# Designing a minibinder against prefoldin subunit 4

The binder covers a largely helical surface of prefoldin subunit 4 from Arachis, running from an acidic N-terminal stretch across aromatic and polar side chains to a hydrophobic C-terminal end. All structures and binding outcomes here are computed predictions, not measurements.

Target sequence: MEVTWEDQQNINKFGRLNNRFHKLEDEFKIAKETNDNLEDASNELILTDEDVVRFQIGEVFAHVPKHKVENRIENIKEVTSQKLTKLEGEKQFVVAQMVELI

Starting binder, 93 residues: PSLMARLFASARRAKTTKGRRRVRKVLKSFFSFLKSIFEFRKERREREDEREVEEIEELLEEIEEMLQNGDDDPFDILRKMEQIVSYFKRRSQ

Backbone model:
């Protein structure tokens, strides 16, 4: 048998680490896209001169003070930015493990 | 033993066409692993190491072509992979 049991165990470790890395990359891309979309929404909101804006939830509109929408966007952006920082650190850790294994 | 040593040993043990095909699948998986490390580090680094980055990019392209062709010697693939591993190990310090 050309591939031994020990070889297969190492291949399985590589697979798990590579899958972990790509899962983290996918989560990072989603979070980055969320932040970009929120930035776009914030910029559009800045261009509005009205103090009350229409906020759509599914098929329903509600009139909400502009500053409340701005605050919600900024809170979500902050949480998402913290997630991006954590994911970057996790990616760095996984890559360090990958380099140690090779 | 190191992963490179184990991969070289696996290639030496592969005597049949079926065995060599199995080793080639392992090399394709390991190639994906090396690409992940390289792309992550490339994105983080400034351009001060552009010459070495270009050399590694050329090696990755050569390995990819060799894996697609099917006739290339796995030892030639492994020697090129060893150069990439050595590069990663130097950059760890």
């Amino acid at each position: 048998m050309e591939v031994t049991w020990e070889d297969q165990q190492n291949i399985n470790k590589f697979g798990r680490l590579n899958n972990r890395f790509h899962k983290l990359e996918d989560e990072f891309k989603i979070a980055k896209e969320t932040n970009d979309n929120l930035e776009d929404a914030s910029n559009e909101l800045i261009l509005t001169d009205e103090d009350v804006v229409r906020f759509q939830i599914g098929e329903v509109f509600a009139h909400v003070p502009k500053h409340k929408v701005e605050n919600r966007i900024e809170n979500i952006k902050e949480v998402t930015s913290q997630k991006l920082t954590k994911l970057e650190g996790e990616k760095q850790f996984v890559v360090a493990q990958m380099v140690e294994l090779i | 033993p190191s992963l490179m040593a184990r991969l070289f040993a696996s290639a030496r043990r592969a005597k049949t066409t079926k065995g060599r095909r199995r080793v080639r699948k392992v090399l394709k998986s390991f190639f994906s692993f090396l690409k992940s490390i390289f792309e992550f580090r490339k994105e983080r680094r400034e351009r001060e190491d552009e010459r070495e980055v270009e050399e590694i990019e050329e090696l990755l392209e050569e390995i990819e072509e060799m894996l697609q062709n099917g006739d290339d010697d796995p030892f030639d693939i492994l020697r090129k992979m060893e150069q990439i591993v050595s590069y990663f190990k130097r950059r760890s310090q």

Each trial makes replacements in the incumbent, the best binder so far, and is compared with it.

## Trial 1: L3M/R6F

In the binder's first helix, L3 packs against target F14 and I102, while R6 forms salt bridges with target E6 and D7. The pair L3M/R6F ranks better and becomes the incumbent.

M3 extends its packing to target N10 and L101, with a backbone hydrogen bond to the latter. F6 trades the salt bridges for packing on target D7 and I11. Flexible methionine may fit this patch more fully, but neither replacement is tested alone.

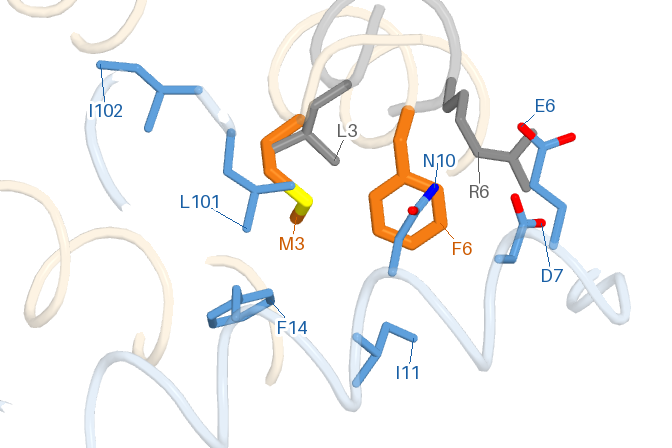
L3M/R6F near target E6, D7, I11, F14 and I102, with old side chains gray, new ones orange and target residues blue. These views use one predicted model apiece and draw its polar contacts as dashes; the discussion ignores those that don't recur across predictions.

## Trial 2: R44L

Binder R44, in helix 2, forms a salt bridge with target E88 but also lies near the positive K91. R44L is expected to hurt and is dropped.

Leucine only grazes target E88 and Q92. The lost salt bridge apparently outweighs any relief from repulsion.

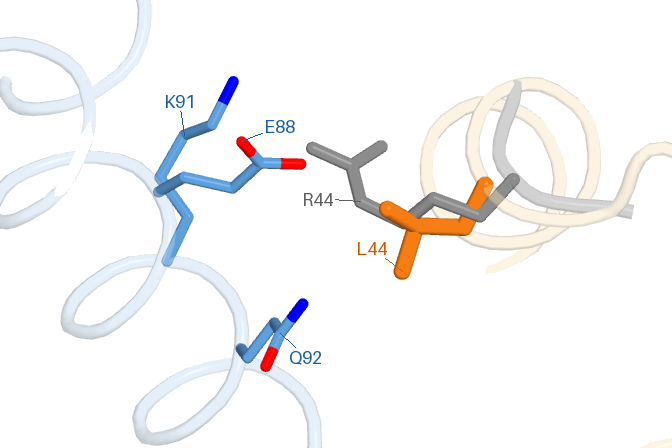
R44L beside target E88, K91 and Q92.

## Trial 3: S32Y

Binder S32 hydrogen-bonds from helix 2 to target N18. S32Y ranks about level, so the incumbent stays.

Tyrosine finds no lasting partner, and contacts elsewhere are both gained and lost. The serine's hydrogen bond seems dispensable.

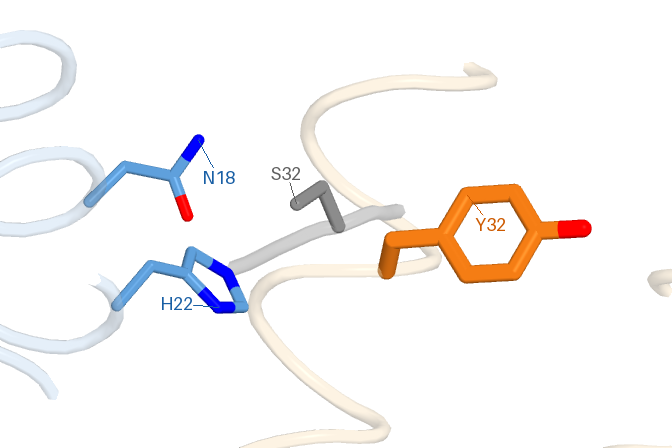
S32Y near target N18 and H22.

## Trial 4: F40E

Further along helix 2, binder F40 lies against target F21, K91, Q92 and V95. F40E ranks far worse and is discarded.

Glutamate retains much of the packing and gains a salt bridge with target K91. That is probably poor compensation for removing an aromatic ring and placing a charge beside target F21 and V95.

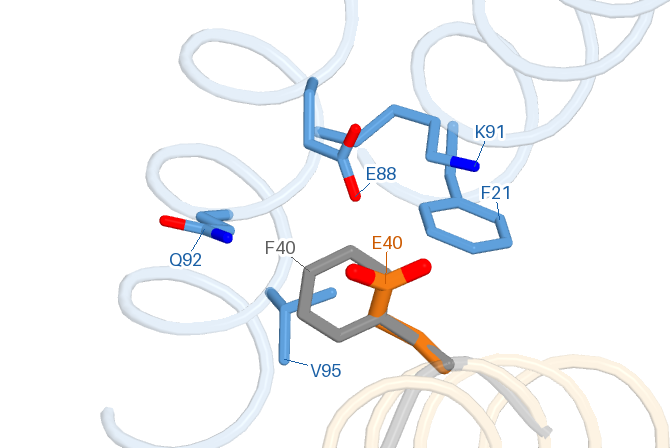
F40E among target F21, K91, Q92 and V95.

## Trial 5: F30R/F40L

Binder F30, also in helix 2, packs on target I102, and F40 occupies its site by target F21 and V95. F30R/F40L is expected to hurt greatly, and both phenylalanines stay.

The variant has no reliably modelled binding position. A charge at one hydrophobic contact or a smaller side chain at the other could be responsible.

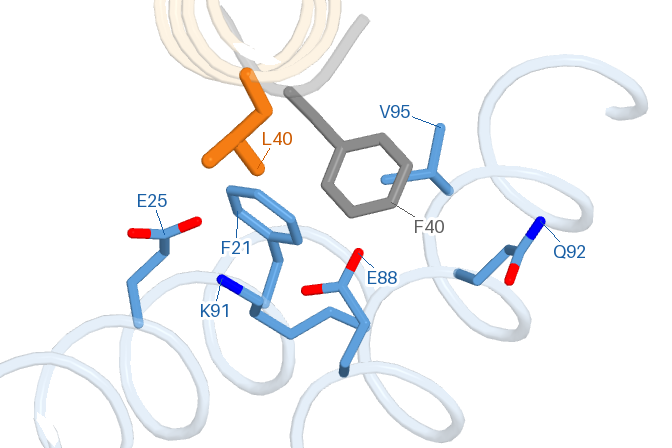
F40L near target F21, K91 and V95, with the variant laid onto the earlier design's pose.

## Trial 6: A14L/K15R

Binder loop residues A14 and K15 have no persistent target contacts in the incumbent. A14L/K15R is expected to make little difference and is not kept.

L14 reaches target M1, while R15 remains unengaged. Packing against a potentially mobile chain end may be worth little.

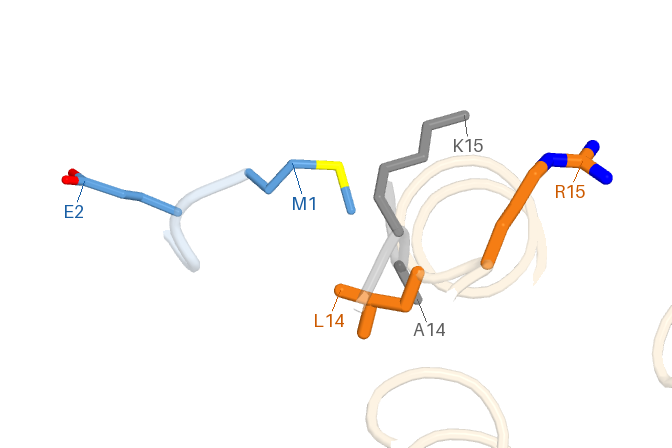
A14L/K15R near target M1 and E2.

## Trial 7: S36N/V85E

Binder S36, in helix 2, hydrogen-bonds to target N18 and H22 and touches F21. In helix 4, binder V85 packs on target I102. The variant S36N/V85E ranks far worse and is set aside.

N36 loses the bond to target H22, and binder S32 loses its bond to N18. E85 still touches target I102, now putting a charge against a hydrocarbon side chain. Either disturbance could explain the decline.

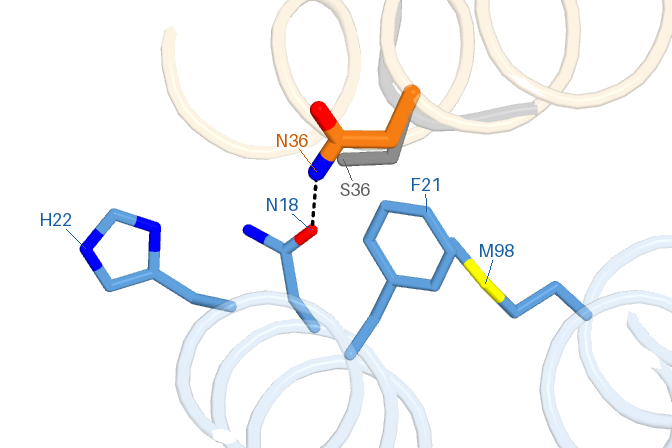
S36N beside target N18, F21 and H22.

## Trial 8: M4G/F30Y

Binder M4, in helix 1, just brushes target I102, against which binder F30 packs. M4G/F30Y leaves the ranking essentially unchanged and is not adopted.

G4 has no stable contact, while Y30 preserves the packing on target I102, suggesting that either ring can serve here.

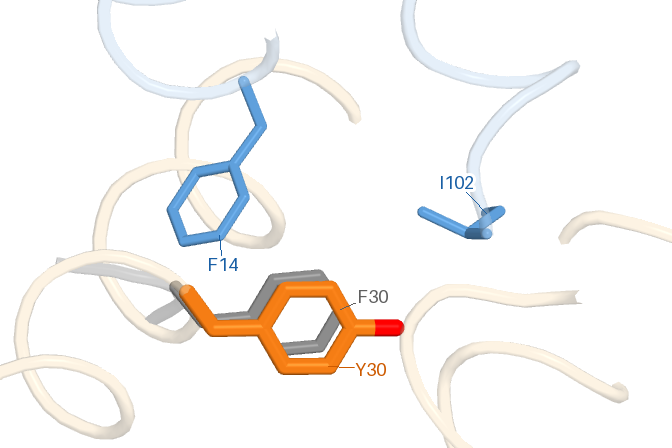
F30Y beside target F14 and I102.

## Trial 9: R22H/F33W

In helix 2, binder R22 touches target V3 and hydrogen-bonds to Q8. Binder F33 contacts target F14, L17, N18, M98 and I102. R22H/F33W is expected to hurt, leaving the incumbent in place.

H22 of the binder loses the arginine's contacts. W33 adds target L101, but binder M3 and V26 each lose some packing. The shorter histidine or crowding by tryptophan may be at fault.

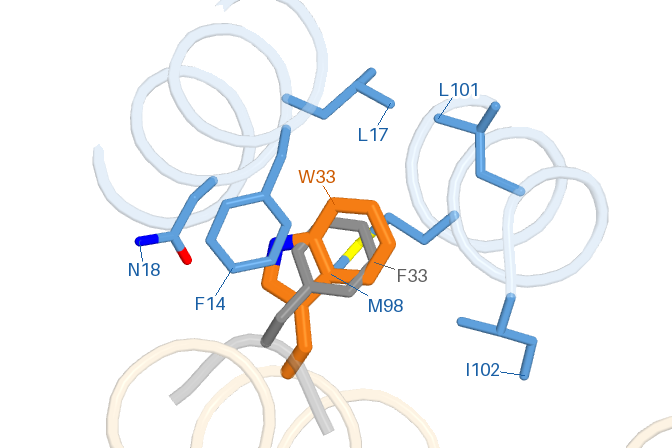
F33W among target F14, L17, M98, L101 and I102.

## Trial 10: F6R/Y87R

Binder F6 rests on target D7 and I11, whereas Y87, in helix 4, has no regular target partner. F6R/Y87R is expected to help, and both replacements enter the incumbent.

The restored R6 again forms salt bridges with target E6 and D7, and binder S10 regains a hydrogen bond to D7. R87 makes no sustained contact. Charge pairing is a plausible reason, though an indirect effect of Y87R cannot be excluded. In hindsight, L3M looks the likelier source of the gain in trial 1.

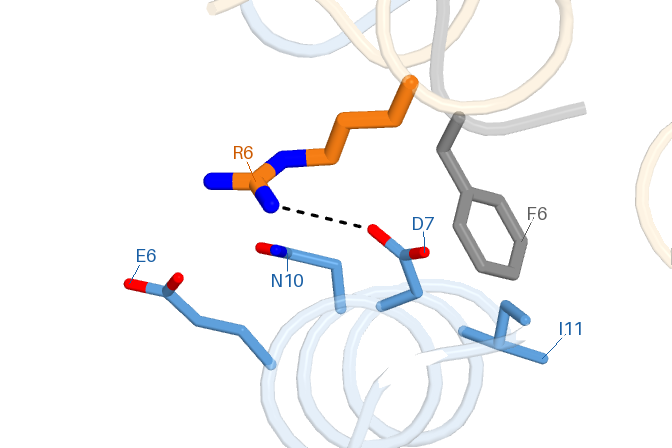
F6R beside target E6, D7 and I11.

## Trial 11: V23R/F33W

Binder V23, in helix 2, grazes target E2, and F33 now packs only on target F14 and N18. V23R/F33W ranks far worse and is rejected.

R23 finds no firm partner. W33 adds target I11 and G15, while binder M3 loses target F14 and binder S10 loses its bond to D7. Both tryptophan variants thus disturb other contacts, which suggests excess bulk, although each carries a second replacement.

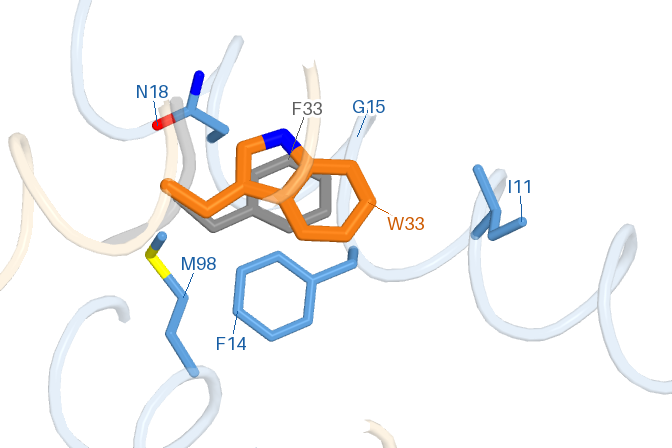
F33W near target I11, F14, G15 and N18.

## Trial 12: S29E/F40Y

Binder S29, in helix 2, lightly touches target I11, and F40 packs on target F21, K91, Q92 and V95. S29E/F40Y ranks about the same, so neither is carried forward.

E29 packs on target I11. Y40 keeps the phenylalanine's contacts and adds a hydrogen bond to target E88. Together with trials 4 and 5, this suggests that the ring matters more than an added polar interaction.

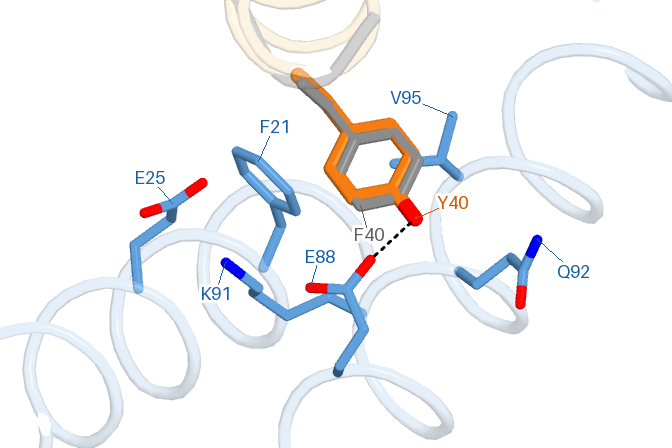
F40Y among target F21, E88, K91 and V95.

## Trial 13: K18E/I37T

Binder K18, early in helix 2, skims target E2, while I37 packs against target M98, V99 and I102. K18E/I37T is expected to hurt badly and is abandoned.

No dependable arrangement of the complex emerges. Threonine is smaller and more polar than this hydrophobic patch probably favors, but the charge reversal near acidic target E2 could also contribute.

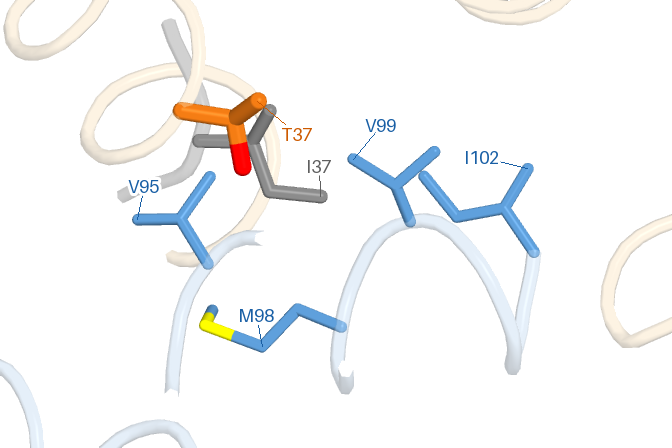
I37T near target V95, M98, V99 and I102.

## Trial 14: S29P/K89H

Binder S29 makes slight contact with target I11, and K89, in helix 4, lies against target I102. With S29P/K89H the ranking scarcely moves, and the incumbent stands.

P29 packs on target I11, and H89 shifts to target V99. Proline often disrupts helices, yet this pair shows no clear cost.

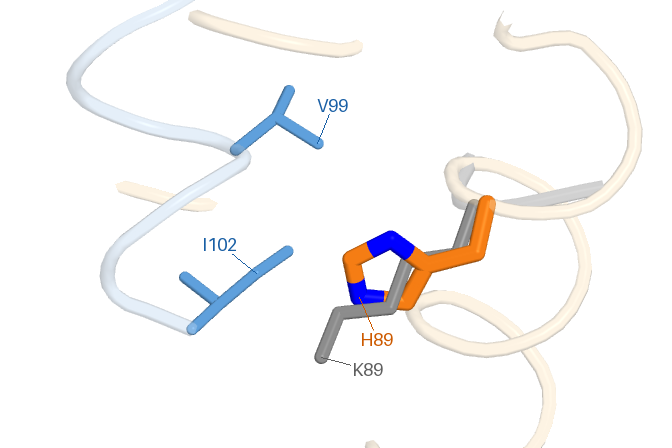
K89H beside target V99 and I102.

## Trial 15: F33G

Binder F33 packs against target F14 and N18 from the middle of helix 2. F33G ranks better and becomes the incumbent.

Glycine makes only glancing contact with target F14, N18 and M98, and binder R6 gains packing on target D7. These contacts do not readily explain the gain. Removing the ring may let the helix settle more comfortably, consistent with the tryptophan results.

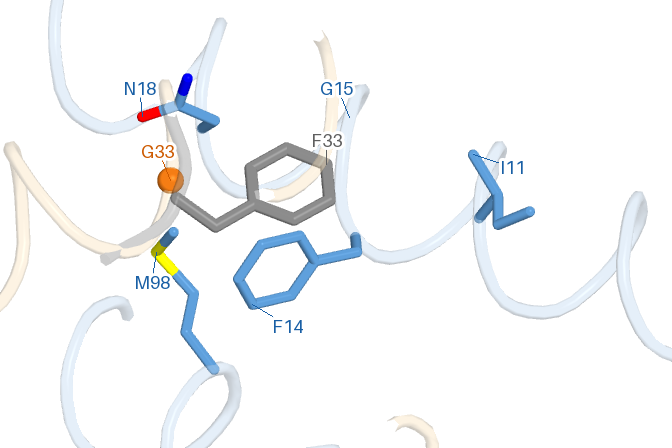
F33G near target F14, N18 and M98.

## Trial 16: G33A/F88L

Binder G33 lightly contacts target F14, N18 and M98, and F88, in helix 4, packs on target I102. G33A/F88L ranks worse and is not retained.

A33 packs on target F14 and N18, but L88 hardly reaches target I102, and binder L34 loses contact with it too. Either looser packing there or the added methyl group could account for the loss.

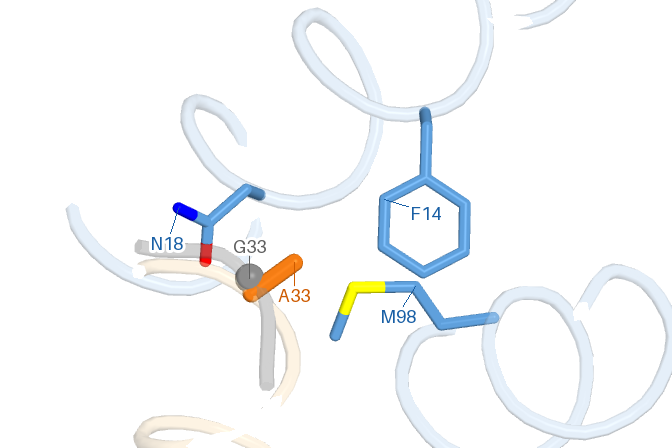
G33A near target F14, N18 and M98.

## The resulting design

The overall best is the design from trial 15, which differs from the start by L3M/F33G/Y87R. It ranks far better than the starting binder, and its interface is predicted with confidence.

Final sequence: PSMMARLFASARRAKTTKGRRRVRKVLKSFFSGLKSIFEFRKERREREDEREVEEIEELLEEIEEMLQNGDDDPFDILRKMEQIVSRFKRRSQ

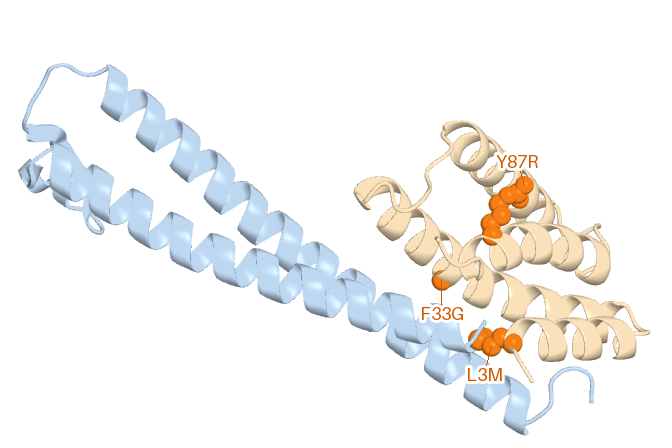
The final complex, with the target pale blue, the binder pale orange and side chains that differ from the start as orange spheres.

## What this target wants from a binder

The predictions favor an aromatic ring at binder position 40, against target F21 and V95, and arginine at 44, paired with target E88. At binder position 33 they favor glycine over phenylalanine. Replacements tested alone support each of these preferences.

Paired replacements give more tentative guidance. Around target F14 and the C-terminal M98, V99 and I102, the models favor hydrophobic binder residues: methionine at 3, aromatics at 30 and 88, isoleucine at 37 and valine at 85. Binder R6 suits the acidic patch at target E6 and D7, and binder S36 suits target N18 and H22.

The predictions argue against charged or small polar side chains at the hydrophobic contacts, against bulk at binder position 33, and against assuming that an extra contact makes a better design.